# Side-chain choices for a minibinder against a SnoaL-like protein

The target was a bacterial SnoaL-like domain-containing protein: MPPPPLSSTEAITEVADRLFTAIENGDRAEVDRMWSPDIAVWRVGARRDNDKARALRVIDWFLSATTERRYEILDRRVFSDESASGFVQQHTLHATGRAGQVIAMRVCIVIKLDRDGVINRIDEYFDPSELAPLLD

We began with this 75-residue minibinder: SKKKLKKLIDKAEDVLEDLDDDEEVKKARDNVFFLAEFSSMPEKEVKKELKKILKKMEKKLGDDADEFLEELEKI

In silico complex, binder last:
Amino acid sequence: MPPPPLSSTEAITEVADRLFTAIENGDRAEVDRMWSPDIAVWRVGARRDNDKARALRVIDWFLSATTERRYEILDRRVFSDESASGFVQQHTLHATGRAGQVIAMRVCIVIKLDRDGVINRIDEYFDPSELAPLLD
Amino acid sequence: SKKKLKKLIDKAEDVLEDLDDDEEVKKARDNVFFLAEFSSMPEKEVKKELKKILKKMEKKLGDDADEFLEELEKI
Repeated sequence: MPPPPLSSTEAITEVADRLFTAIENGDRAEVDRMWSPDIAVWRVGARRDNDKARALRVIDWFLSATTERRYEILDRRVFSDESASGFVQQHTLHATGRAGQVIAMRVCIVIKLDRDGVINRIDEYFDPSELAPLLD
Repeated sequence: SKKKLKKLIDKAEDVLEDLDDDEEVKKARDNVFFLAEFSSMPEKEVKKELKKILKKMEKKLGDDADEFLEELEKI
């Protein structure tokens, strides 16, 4: 199988940057394009994975609940082996709610790509009580 | 219990879907959706937020809101 034009690490880094930039910009259509039809998204405390439709509803909720979003990246570790390719990222999510509420929430996220380099798995770890101020 | 609270959240989602769209209803739906998705928050906090939503929607829900609030207090 031919390698991508960029190194595996470079290609995965570009996917990561592109995803979080899309969310910062409120670009829901770009998130949709970046996610596999078969994506599964899990968040701490959930009993089951969300399919693509439900996971995009969470994105829609977040974009609707906020007027400003910024990812402060603390660390990112790319992995690529025979079983999985992707990255682990630790970041602080900064967001401003519609009434001017400000949150800063520490997150760990694991994102995996399929063989075509398309995002197909997300596991996200954070304290959901830190999002509660966004409920206006 | 968490099970009772989850059932009440699901029921609230259903009832809010039947309401006519306006900005208040859309916001209430979003907030109930949040509670459904992030149910790992402490039960007391979820209960508090659901109560706020139901009180804001009291006029549009009528007797349904009273029933929801009564059931919520039992949890």

Let us get to know the site. One target helix presented R54, R57, V58, W61 and S64, with R43, V44, G45 and N50 nearby. The target's C-terminal stretch added a largely hydrophobic surface of F126, P128, L131, A132 and L135, ending at D136. The binder met these with F33, F34 and E37 on helix 2, F38, S40 and M41 in the following loop, and several charged residues on helix 3.

Every structure and binding outcome here came from computation, not from experiment. Mutations are all in the binder, and each candidate was compared with the best design so far, the parent.

## E13Q

In helix 1, E13 only grazed target R57. With glutamine there, the candidate ranked higher and became the parent. Q13 made no lasting target contact, but binder D30 gained a salt bridge to R57, and binder F34 reached target A132. The benefit was therefore probably indirect.

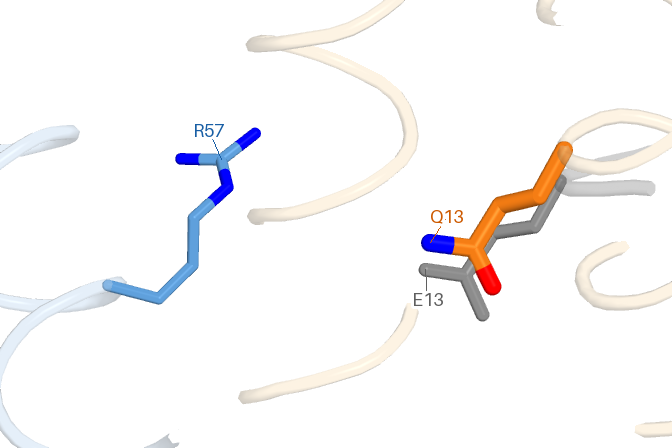
E13Q near target R57, with the old side chain in gray, the new one in orange and target residues in blue. The close-ups each come from a single predicted structure, whose polar contacts are dashed; only those that persist from model to model count as bonds in the text.

## S40H

The loop residue S40 rested against target G45. Predicted affinity decreased with histidine. H40 hydrogen-bonded to the backbone of target V44 and touched V44, G45 and P128, while binder M41 left target S129, among other shifts. The bulkier ring may have unsettled the loop despite its added contacts.

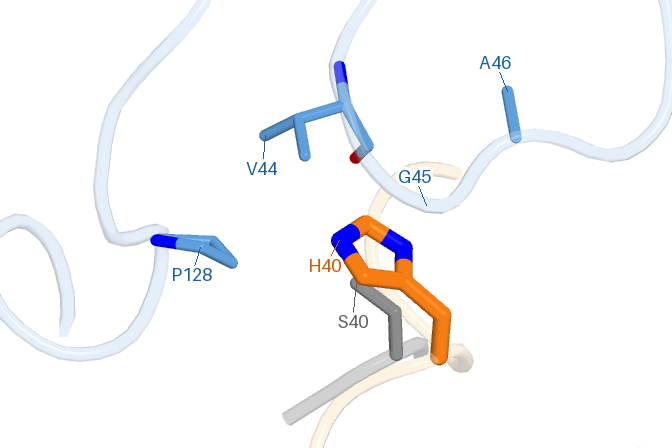
S40H beside target V44, G45, A46 and P128.

## E23Q+S40N

Here the serine against target G45 became asparagine, while E23, a helix 2 residue with no stable target contact, became glutamine. The ranking hardly moved, so the parent stayed. Q23 found no partner. N40 made the same kind of bond to target V44 as histidine had, but binder M41 kept its contacts. Perhaps the loop accommodated a small side chain more easily.

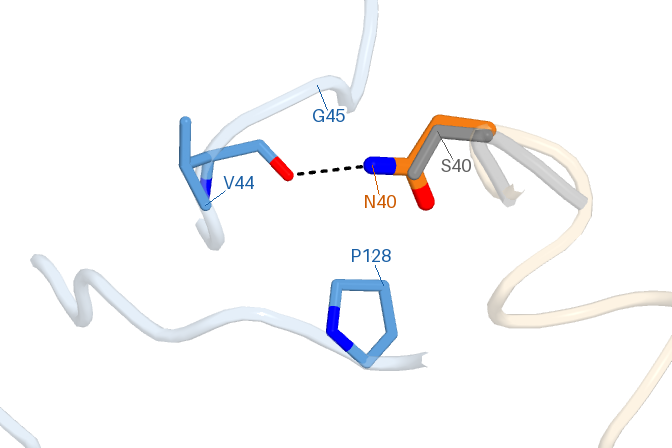
S40N with target V44, G45 and P128.

## E45V+E49Y

On helix 3, E45 hydrogen-bonded to target S129, and E49 lay against target L135. Replacing both increased predicted affinity, and the pair was carried forward.

Y49 covered target A132 and L135, while V45 only brushed S129 and A132. Helix 2 adjusted too: binder N31 hydrogen-bonded to target W61 and the L135 backbone, and binder L35 met L135. Binder K27 lost its salt bridge to target D136, and binder D30 eased away from W61. Trading two carboxylates for more hydrophobic groups plausibly suited this nonpolar patch, though neither mutation can be credited alone.

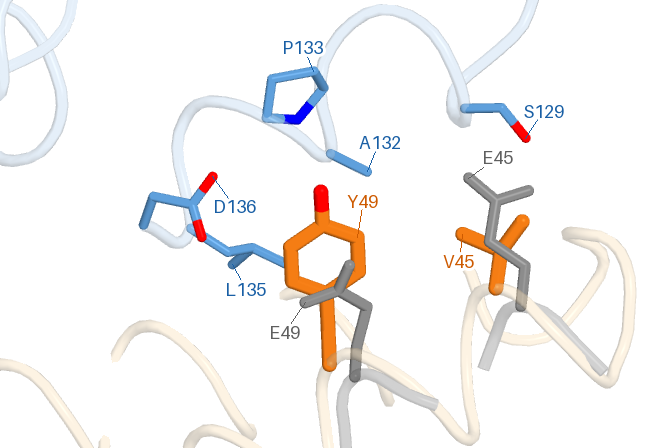
E45V+E49Y with target S129, A132, P133, L135 and D136.

## K4E

K4, in helix 1, had no regular contact with the target. Reversing its charge left predicted affinity about the same, and the mutation was not kept. E4 was equally uninvolved, presumably being too distant to matter.

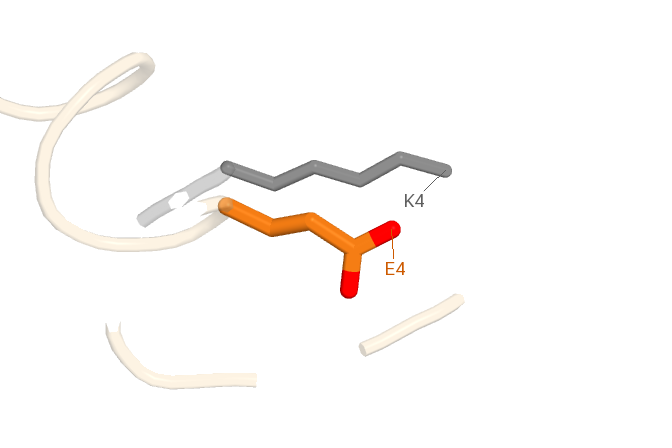
K4E, with no target residue near enough to draw.

## F34P

From helix 2, F34 nestled among target W61, L131 and L135. The proline candidate ranked lower. P34 still touched W61 and L135 but missed L131, and binder N31 lost its hydrogen bonds to the target. Proline is smaller and lacks a backbone NH, so it probably both underfilled the patch and disturbed the helix.

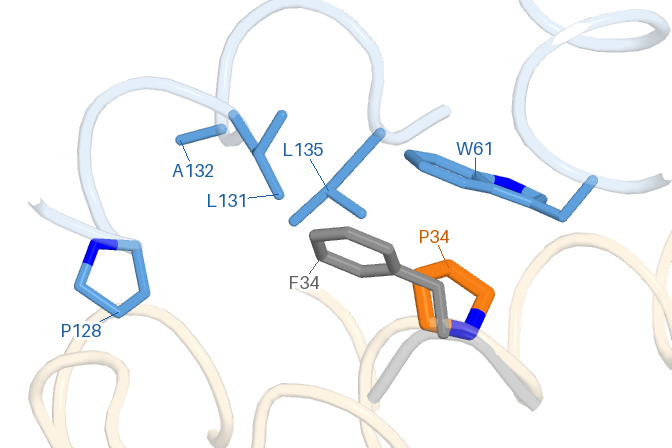
F34P among target W61, P128, L131, A132 and L135.

## K27M

In the parent, K27 on helix 2 only skimmed target D136. Methionine made no real difference to the ranking and was left behind. M27 lightly touched target R98, and binder N31 lost its bond to the target L135 backbone. The lysine's charge apparently contributed little.

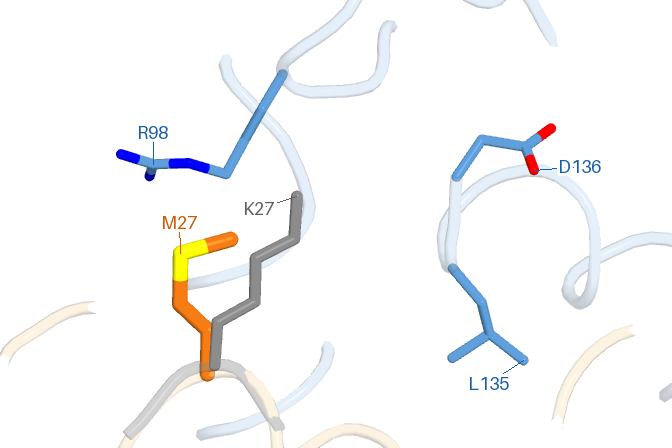
K27M near target R98, L135 and D136.

## K27R

What about arginine in place of that lysine, with its faint contact to target D136? This candidate ranked about level with the parent, which was retained. R27 lay against target R98, bringing like charges together. Packing and repulsion may have cancelled, or this peripheral position may simply have mattered little.

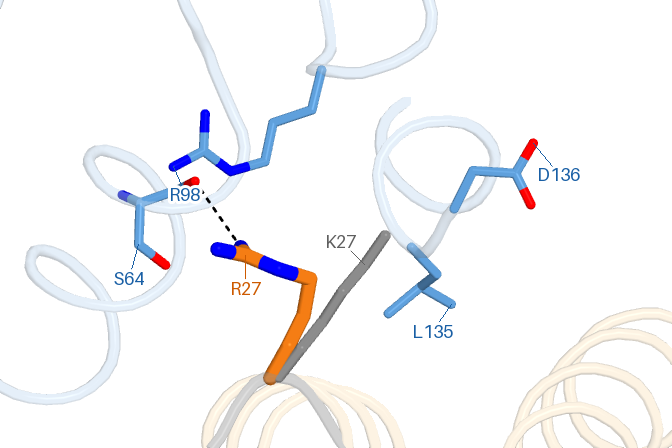
K27R with target S64, R98, L135 and D136.

## F33W

F33, on helix 2, lay across target R54, R57 and V58. Enlarging it to tryptophan left predicted affinity essentially unchanged, so phenylalanine stayed. W33 kept R57 and V58 but not R54, while binder Y49 picked up target P133. This surface seemed to accept either aromatic ring without rewarding extra size.

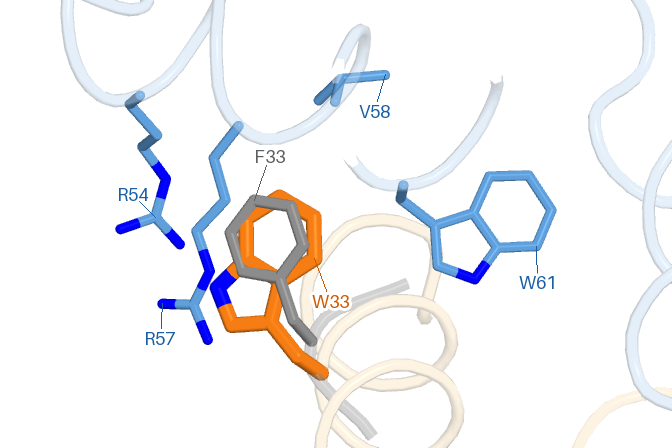
F33W beside target R54, R57, V58 and W61.

## F38Y

In the loop, F38 fitted against target R43, V58, F126 and P128. Tyrosine added just a hydroxyl, and predicted affinity decreased. Y38 lost V58 while retaining the others. A polar tip was likely awkward in this largely hydrophobic spot.

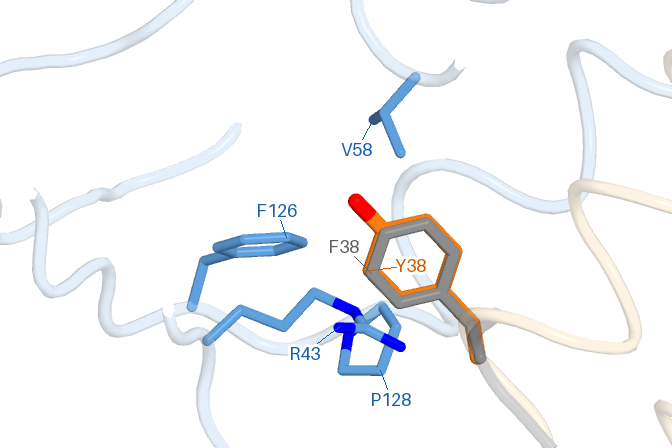
F38Y with target R43, V58, F126 and P128.

## F38I

Isoleucine next replaced the same ring between target R43, V58, F126 and P128. The candidate ranked far lower. I38 reached only P128, and a new hydrogen bond from binder S39 to the target G45 backbone did not compensate. Taken with tyrosine, this suggested a need for both the reach of a ring and a nonpolar tip.

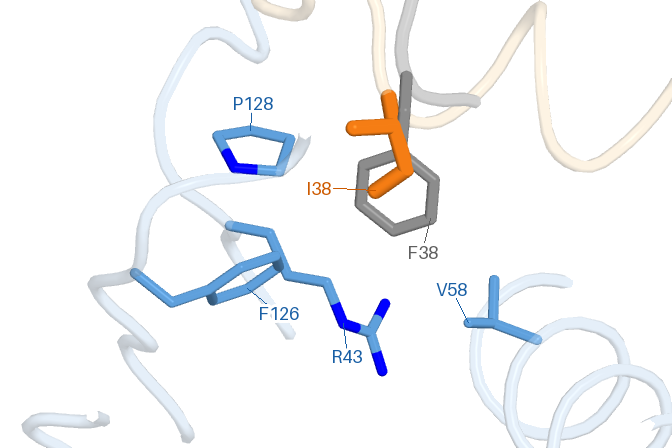
F38I with target R43, V58, F126 and P128.

## F34Y+E37Q

Two helix 2 residues changed together. F34 had contacted target W61, L131 and L135. E37 had hydrogen-bonded to target N50, formed a salt bridge with R54 and touched V58. Predicted affinity decreased for the pair.

Y34 kept its packing and added a hydrogen bond to the target P128 backbone. Q37 retained N50 and V58, but the salt bridge was gone, as was binder F33's contact with R54. Losing the charge pair is a plausible cause, although the tyrosine's share could not be separated.

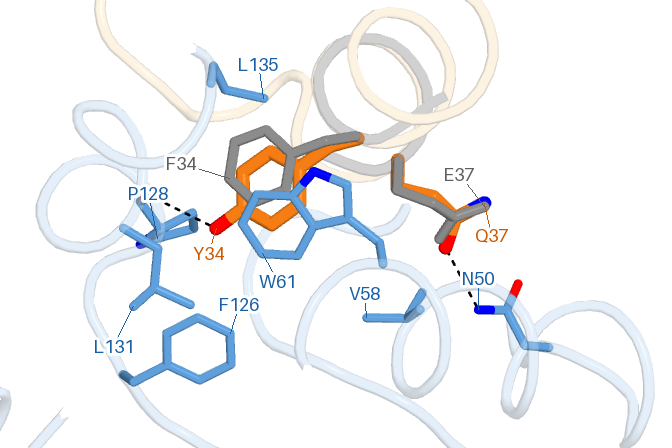
F34Y+E37Q among target N50, V58, W61, F126, P128, L131 and L135.

## E37W

This time E37 alone, the partner of target N50, R54 and V58, became tryptophan. The result ranked far lower than the parent. No reliable binding arrangement emerged, so there were no new contacts to interpret. A large neutral ring may simply have been unable to fill a charged, hydrogen-bonding role.

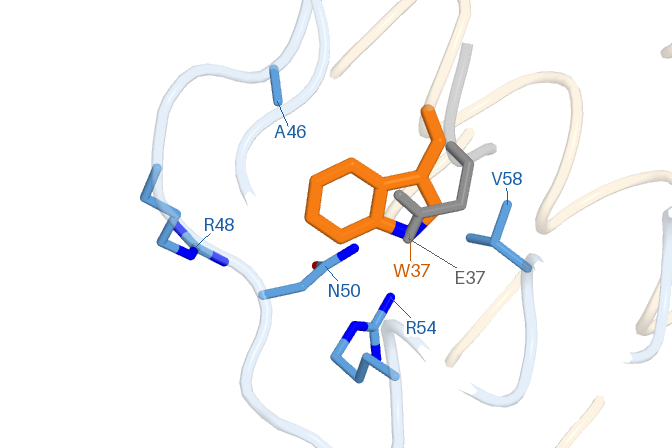
E37W with target A46, R48, N50, R54 and V58.

## Y49L

Back on helix 3, Y49 covered target A132 and L135. With leucine, the candidate ranked lower. L49 touched the same residues, but binder N31 lost its hydrogen bond to target W61. The broader ring may have seated the binder better, though the contacts offered only a partial explanation.

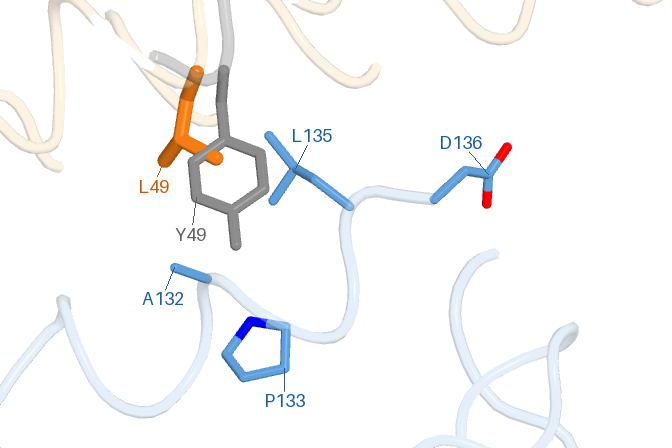
Y49L beside target A132, P133, L135 and D136.

## D30S

By now, D30 on helix 2 made only glancing contact with target R57, W61 and S64. Serine increased predicted affinity, giving a new parent. S30 just brushed W61 and S64, and no new interaction explained the gain. One possibility is that a small neutral group cost less to shield from water than a poorly paired carboxylate.

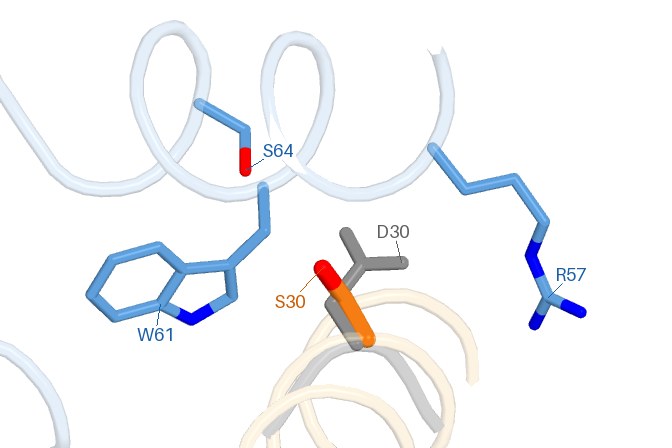
D30S near target R57, W61 and S64.

## E37Y+F38D

These neighbors spanned the end of helix 2 and the loop. E37 engaged target N50, R54 and V58, while F38 met R43, V58, F126 and P128. Changing both decreased predicted affinity sharply.

Y37 touched R54 and made a backbone hydrogen bond to it, and D38 formed a salt bridge with R43. However, the original salt bridge and the packing at position 38 disappeared, and binder F34 lost target L131 and L135. The new charge pair apparently could not replace so much, though we cannot divide the loss between the mutations.

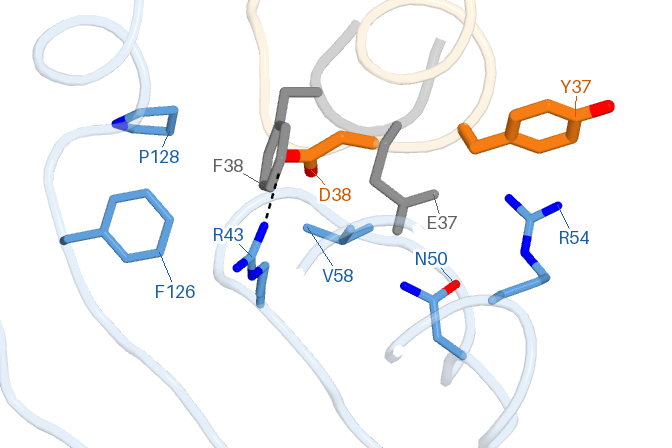
E37Y+F38D with target R43, N50, R54, V58, F126 and P128.

## Y49V

Valine took the place of the helix 3 tyrosine lying over target A132 and L135. This candidate ranked far lower. V49 reached only L135, and binder L35 lost its own contact with that residue. The order of tyrosine, leucine, then valine suggested that coverage mattered, and valine's weak preference for helices may have added to the cost.

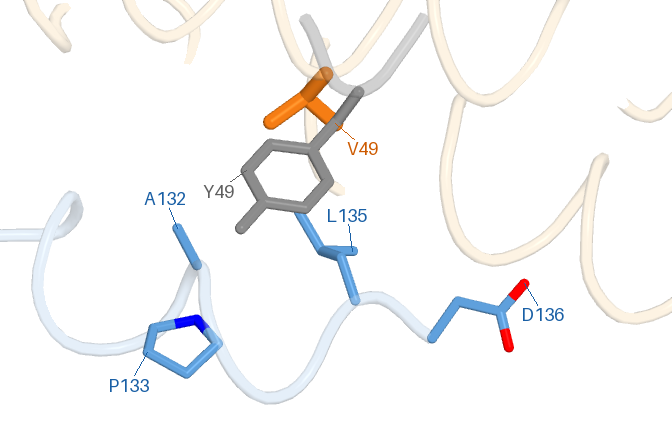
Y49V beside target A132, P133, L135 and D136.

## E13Q+D30S+E45V+E49Y

The best design overall carried these four mutations: SKKKLKKLIDKAQDVLEDLDDDEEVKKARSNVFFLAEFSSMPEKVVKKYLKKILKKMEKKLGDDADEFLEELEKI

It ranked far higher than the starting design, and its interface was predicted with confidence. In that model, binder K52 also formed a salt bridge with target D136.

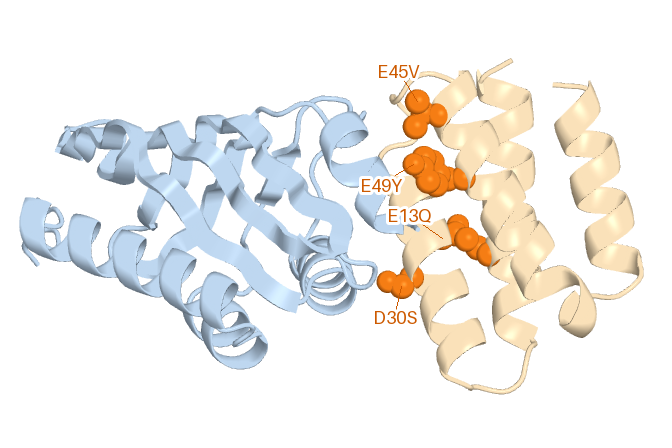
The final complex, with the target in pale blue, the binder in pale orange and the side chains of E13Q, D30S, E45V and E49Y as orange spheres.

So what does this target want? The predictions favored an aromatic core on the binder: F34 against target W61, L131 and L135, F38 against R43, V58, F126 and P128, and Y49 over A132 and L135. Binder position 33 accepted phenylalanine or tryptophan. Beside that core, they favored glutamate at binder position 37, paired with target R54 and N50, and the best design retained hydrogen bonds from binder N31 to target W61 and L135.

Around the binder's edges, the models preferred neutral glutamine at 13 and serine at 30 to the original acids, with valine at 45 supported only alongside Y49. Position 40 did best kept small, while 4 and 27 were indifferent to the changes tried. The predictions argued against proline at 34, tryptophan at 37, smaller aliphatic residues at 49 and each tested replacement for F38. An added hydrogen bond or salt bridge was no guarantee of higher predicted affinity, especially when hydrophobic packing was lost along the way.